Researcher: The target is a bacterial nitrogen regulatory protein of the P-II family: MKTVFIVYNQALTERVEHILDKLNIRGYSRWPQVQGRGSINGEPHQGTHTWPALNEAVLTVVEDAKVEELMTLLRRLNDKAEMQGLRAFIWDAEIGI

The starting design is a 63-residue minibinder: SKIRVPFPGDMSGQDMLDVMKQMHEDFKKGNGLTIGNYSKEENDQIFRDMIVFFEEKAEKERQ

Backbone model:
Amino acid sequence: MKTVFIVYNQALTERVEHILDKLNIRGYSRWPQVQGRGSINGEPHQGTHTWPALNEAVLTVVEDAKVEELMTLLRRLNDKAEMQGLRAFIWDAEIGI
Amino acid sequence: SKIRVPFPGDMSGQDMLDVMKQMHEDFKKGNGLTIGNYSKEENDQIFRDMIVFFEEKAEKERQ
């Protein structure tokens, strides 16, 4: 199992959800309106050290077999994003009982 | 090391805080895979910001 944490500009929400649906990833947590300090107006600031405003975050746990395709689709989405960023973090996971 | 996660879906603010802290520590060790063109410092700031965000969520849940 892998934990996948995805943080992305809210403009990408439908595309991220489409990727999750395509891979039949149904169990995930989503937080809209994740904001960082220091950048309030959401203007594009390349090279800024502050977190962009109006992002969403998703956390999910997926089977190892899905990880390669998930990463491929997320990387492709990020490459197509002109001014909006997507970042993902993938770790080995253990589900608690 | 493995990230300990409760059952997927509807995680509480405290659950997310616990996960963010684990991920932050593993990121500082150079573990995990990343996607995106961000520096190590920018990604570290993301984890610190997420910890603050979920600390606030967890506090509200206790009220």

Where do they meet?

Modeller: Every structure and binding effect here is predicted, and none is measured. The binder's first strand pairs with the target backbone at D92, E94 and G96, and its second strand at A88 and I90. Its two helices cover a largely hydrophobic sheet surface that includes target F5, W31, L59, F89 and W91. Each variant is compared with the current lead, initially the starting design.

Researcher: Is the F54W variant a stronger binder?

Modeller: No, it is predicted to be far weaker. Binder F54, in the second helix, rests against target W31. With tryptophan there, no reliable bound arrangement emerges, perhaps because the larger ring does not fit.

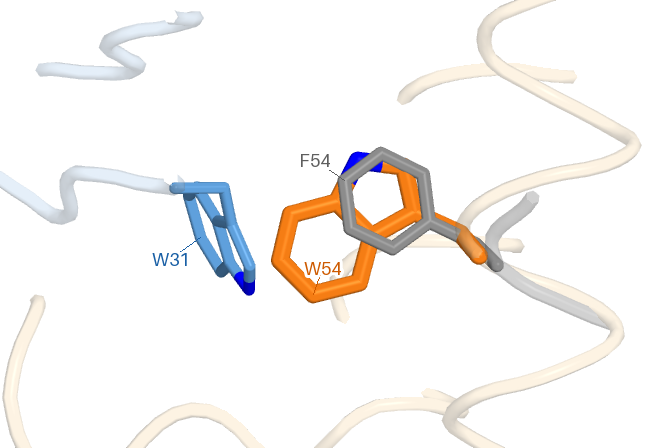
F54W overlaid on the earlier design's pose beside target W31, with the old side chain gray, the new one orange and target residues blue. In every panel, a dashed line is a polar contact in that particular model; a bond that most other predictions lack is treated as absent in the text.

Researcher: After V19W, does the binder attach better?

Modeller: No, it is expected to attach less well. In the first helix, V19 touches target L59, and tryptophan also reaches target T3 and F5. But binder I3 loses its backbone hydrogen bond to target D92, and binder K2 leaves target D92 and A93. The bulky ring may unsettle the strand pairing, outweighing new contacts from binder P8 and G9.

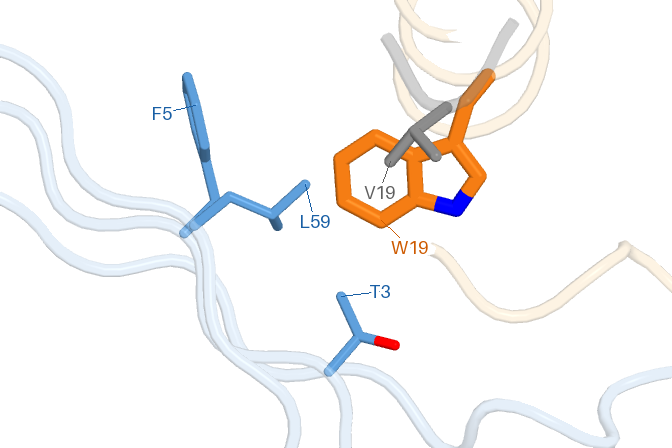
V19W with target T3, F5 and L59.

Researcher: Does M20R improve or worsen binding?

Modeller: It greatly worsens predicted binding. M20, also in the first helix, lies against target F5, and the arginine variant cannot be placed with confidence. Burying a charge on this nonpolar patch is probably costly.

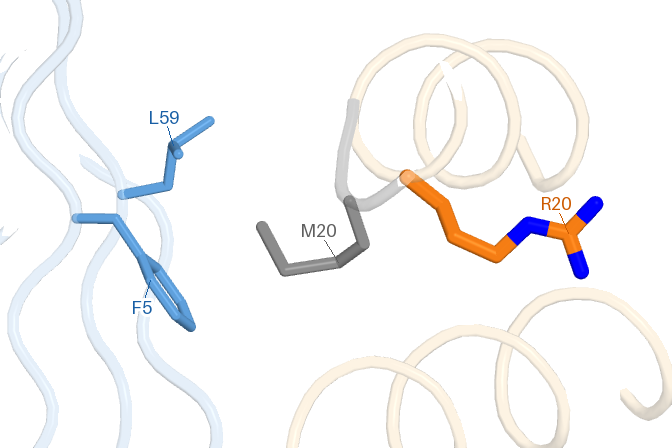
M20R overlaid on the earlier design's pose, with target F5 and L59.

Researcher: Does F7E help or hurt?

Modeller: It helps in the prediction, so F7E joins the current lead. This loop residue touches target I95 as either phenylalanine or glutamate, so the contacts don't explain the gain. Possibly the position is exposed enough to prefer a charged group.

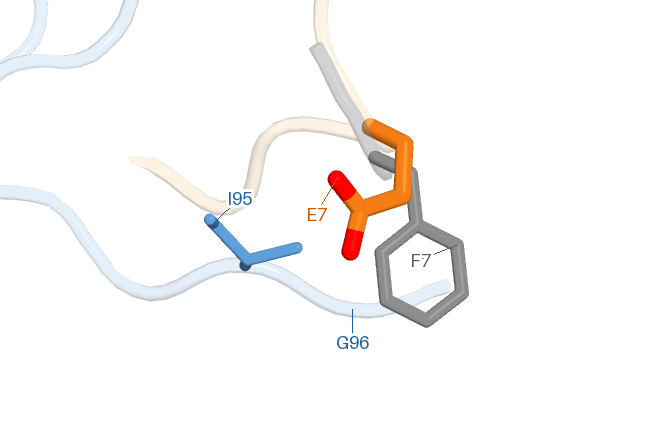
F7E with target I95 and G96.

Researcher: Does M50R sacrifice binding strength?

Modeller: Yes, predicted strength falls sharply. M50, in the second helix, sits on the hydrophobic surface around target F5 and V34. Arginine leaves no convincing complex, probably because its charge is poorly accommodated there, as at binder position 20.

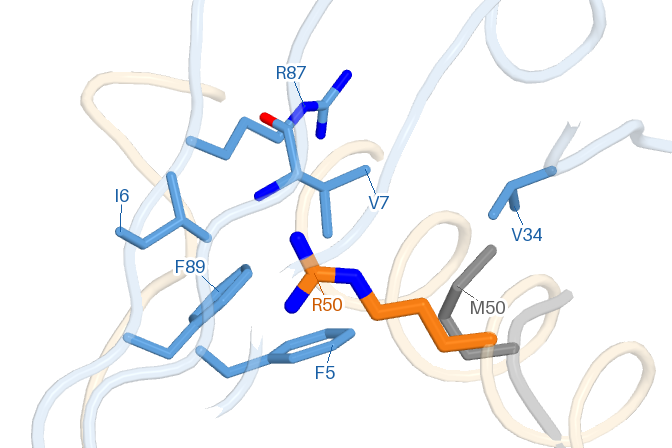
M50R overlaid on the earlier design's pose, with target F5, V7, V34, R87 and F89.

Researcher: Is the L33I variant a stronger binder?

Modeller: No, it is modelled to bind about as well, so leucine stays. Either side chain on the second strand touches target M71 and I90, and the backbone hydrogen bond to I90 persists. The site seems to accept both shapes.

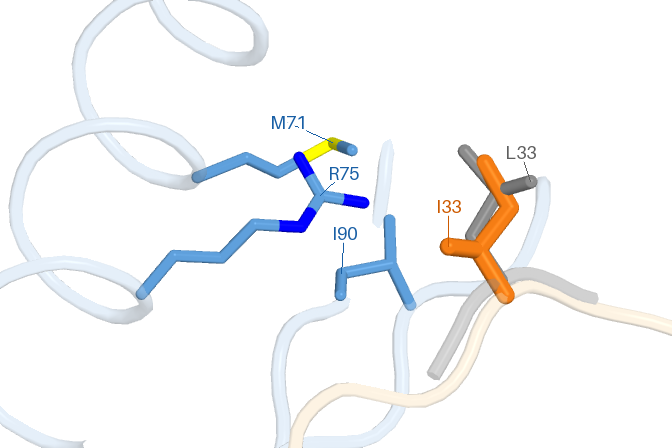
L33I with target M71, R75 and I90.

Researcher: Does V5I make the binder attach better?

Modeller: No, predicted attachment is about as before. On the first strand, isoleucine keeps valine's contact with target V61 and adds L59 and I95. Both residues hydrogen-bond to the backbone of target E94 and G96, which may matter more than the extra packing.

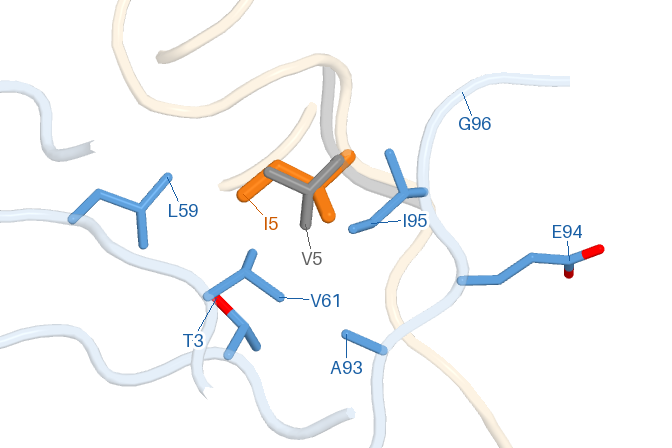
V5I with target L59, V61, E94, I95 and G96.

Researcher: Can you tell me whether N31V improves or worsens binding?

Modeller: It worsens computed binding. Binder N31, in a loop, only grazes target W91. Valine settles against that residue and makes a backbone hydrogen bond to it, but binder L33 loses its packing against target I90. A side chain that branches close to the backbone may strain the approach to the second strand.

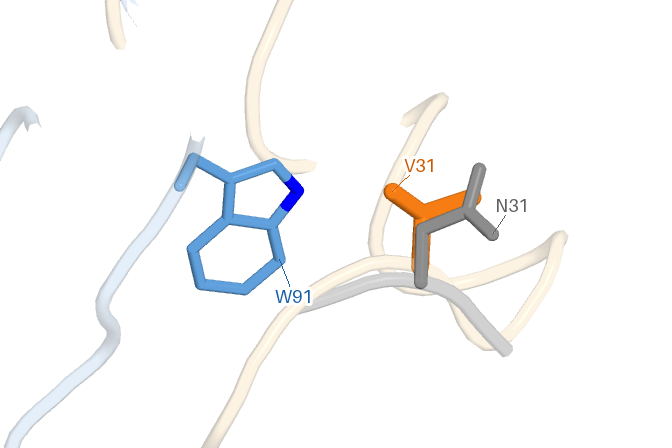
N31V with target W91.

Researcher: Does I46M help or hurt?

Modeller: It is predicted to help, and the current lead becomes F7E+I46M. From the second helix, isoleucine touches target W51 and R87. Methionine gives up W51, keeps R87 and reaches target F5, V7 and F89, suggesting that its longer, flexible chain fits the hydrophobic center better. Among other shifts, binder G9 and N31 gain backbone hydrogen bonds to target S29 and W91 respectively, and binder F27 moves from target W91 to F89.

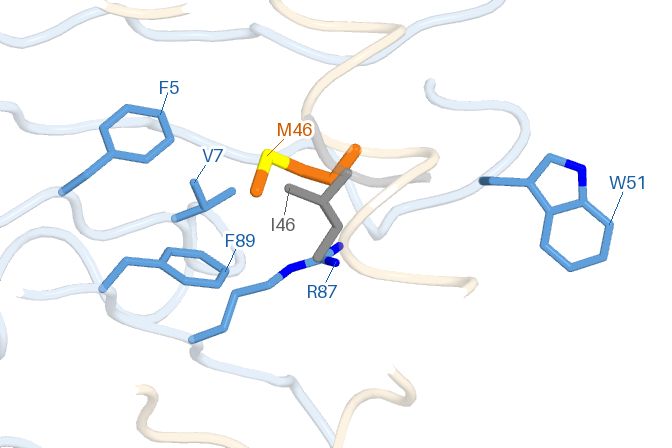
I46M with target F5, V7, W51, R87 and F89.

Researcher: Does N31R sacrifice binding strength?

Modeller: No, predicted strength is preserved, though with no gain asparagine stays. Both loop residues make the backbone hydrogen bond to target W91. Unlike valine, arginine is unbranched near the backbone, and its charge can probably stay in water here.

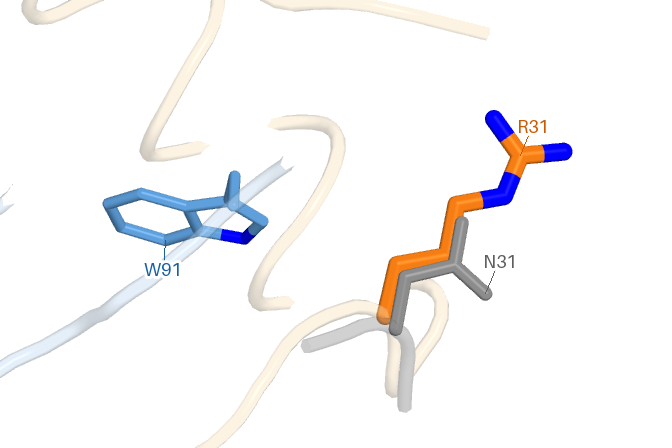
N31R with target W91.

Researcher: Is the F47W variant a stronger binder?

Modeller: No, it is predicted to be weaker. Either ring, projecting from the second helix, meets target F5, F89 and W91, but with tryptophan binder M46 loses touch with target V7. The larger ring may crowd its neighbor out of position.

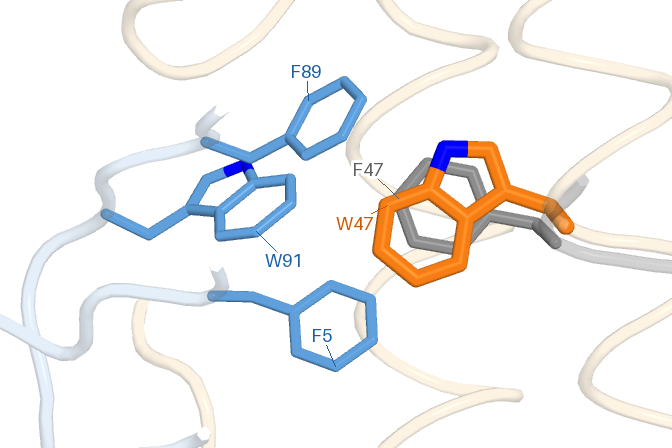
F47W with target F5, F89 and W91.

Researcher: After I35K, does the binder attach better?

Modeller: No, it attaches less well in the model. I35, on the second strand, nestles among target M71, L74, R75 and A88. Lysine keeps the backbone bond to A88, but its side chain meets only M71. Its charge probably suits neither the hydrophobic pocket nor the nearby positive R75.

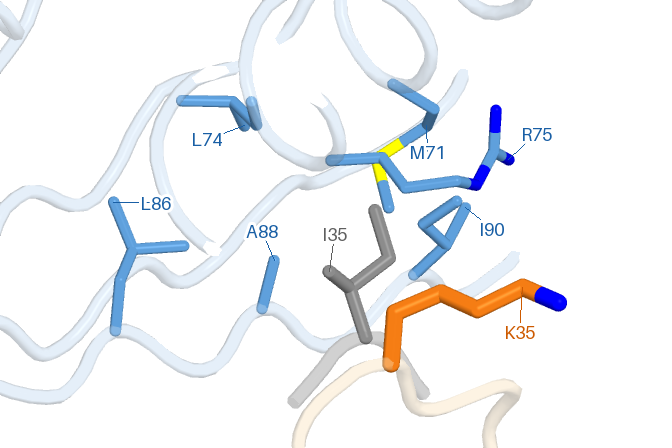
I35K with target M71, L74, R75 and A88.

Researcher: Does I35V improve or worsen binding?

Modeller: Neither; the prediction looks neutral, and isoleucine stays. Valine retains the packing against target M71, L74, R75 and A88, along with the backbone bond. A smaller hydrophobic side chain apparently suffices.

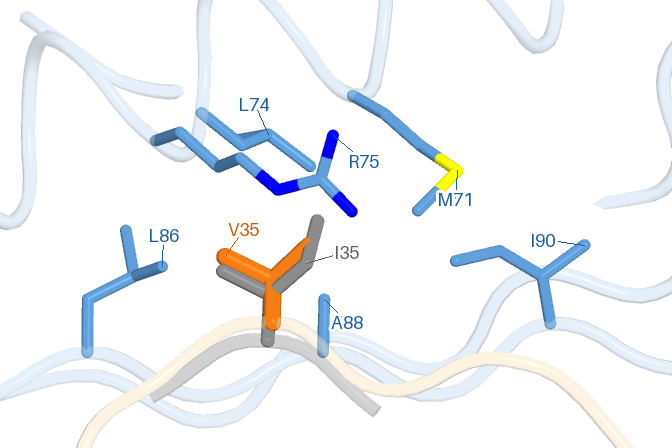
I35V with target M71, L74, R75 and A88.

Researcher: Does F47Y help or hurt?

Modeller: Neither, as modelled. Tyrosine meets target F5, F89 and W91 just as phenylalanine does. There seems to be room for an added hydroxyl, whereas tryptophan's fused ring fits less comfortably.

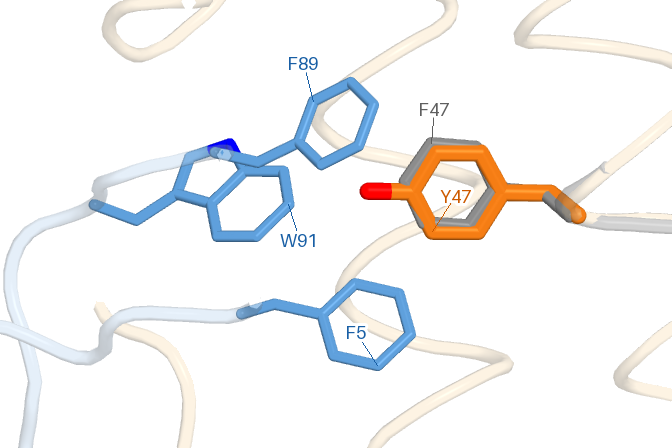
F47Y with target F5, F89 and W91.

Researcher: Does D26E sacrifice binding strength?

Modeller: No, predicted strength improves, and D26E joins the current lead. Both acidic residues lean on target W91 from the first helix, and in the variant binder M16 also reaches target F5. Glutamate's extra methylene may lie better against the ring while keeping the charge in water, though the contacts don't establish that.

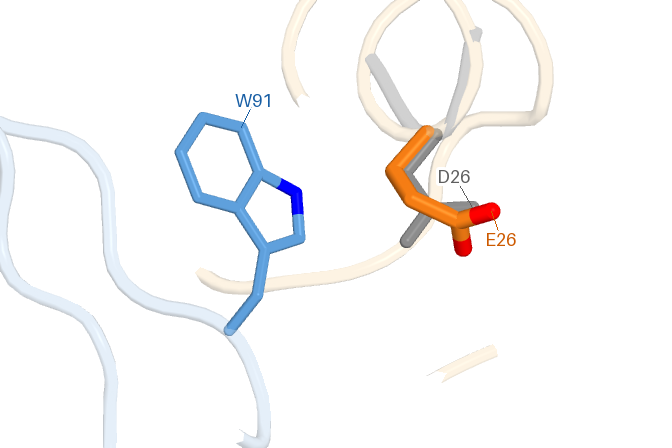
D26E with target W91.

Researcher: Is the T34L variant a stronger binder?

Modeller: No, it is expected to bind about as well. On the second strand, threonine and leucine both touch target F89. The more hydrophobic side chain finds no new partner, which may be why it adds nothing.

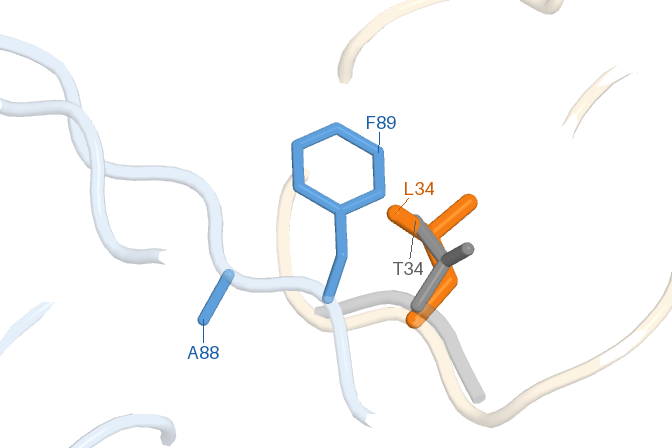
T34L with target A88 and F89.

Researcher: Does the binder attach better with P8I?

Modeller: No, computed attachment is much the same. Binder P8, in a loop, only brushes the target, while isoleucine makes fuller contact with target G27, Y28, L59 and T60. Losing proline's rigidity might offset that packing.

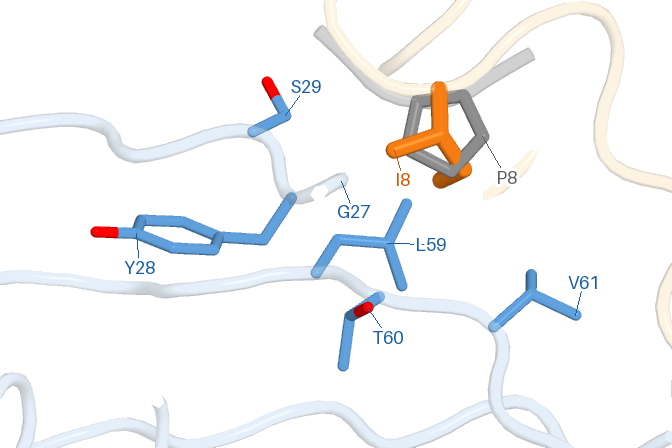
P8I with target G27, Y28, S29, L59, T60 and V61.

Researcher: Does V5F improve or worsen binding?

Modeller: Neither; it is predicted to be neutral. Phenylalanine keeps the strand's backbone bonds and spreads beyond target V61 to T3, L59, A93 and I95. Losses elsewhere may cancel this: binder K2, M11 and M16 part from target A93, L59 and F5 respectively. As with V5I, more local contact brings no predicted advantage.

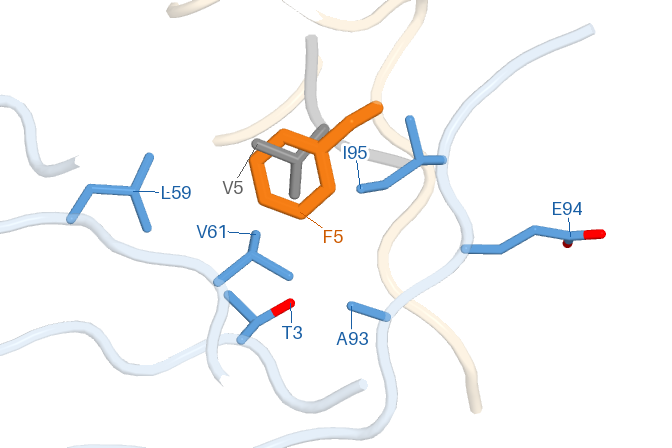
V5F with target T3, L59, V61, A93, E94 and I95.

Researcher: Which design is best overall?

Modeller: F7E+D26E+I46M, which has a confidently modelled interface and is predicted to bind far better than the start: SKIRVPEPGDMSGQDMLDVMKQMHEEFKKGNGLTIGNYSKEENDQMFRDMIVFFEEKAEKERQ

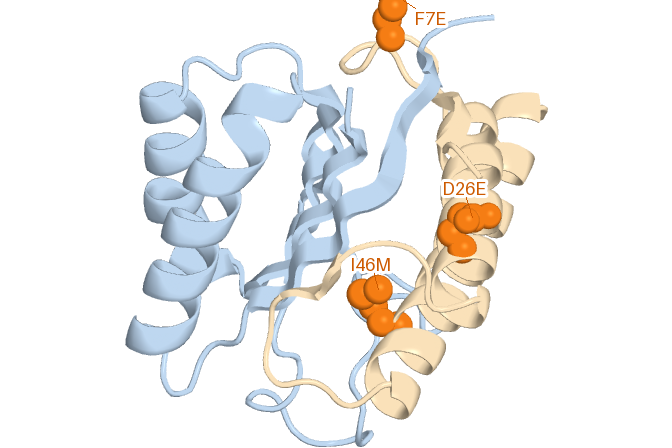
The final complex, with the target pale blue, the binder pale orange and the side chains of F7E+D26E+I46M as orange spheres.

Researcher: What does this target want from a binder?

Modeller: The predictions favor paired strands flanking a closely fitted hydrophobic center. Binder I3 and V5 hydrogen-bond to the target backbone at D92, E94 and G96, while binder L33 and I35 do so at target I90 and A88. The hydrophobic replacements at binder positions 5, 33, 34 and 35 are tolerated without gain, and position 35 prefers isoleucine or valine to lysine.

Over target F5, V7, V34 and F89, the favored binder residues are methionines at 20, 46 and 50, with phenylalanine or tyrosine at 47. Binder F54 suits target W31. Glutamate is preferred to aspartate at binder position 26, beside target W91, and to phenylalanine at position 7.

In the binder, the predictions argue against arginine at 20 or 50, tryptophan at 19, 47 or 54, and valine at 31. Added contact seems worthwhile only when the strand pairing and central packing survive it.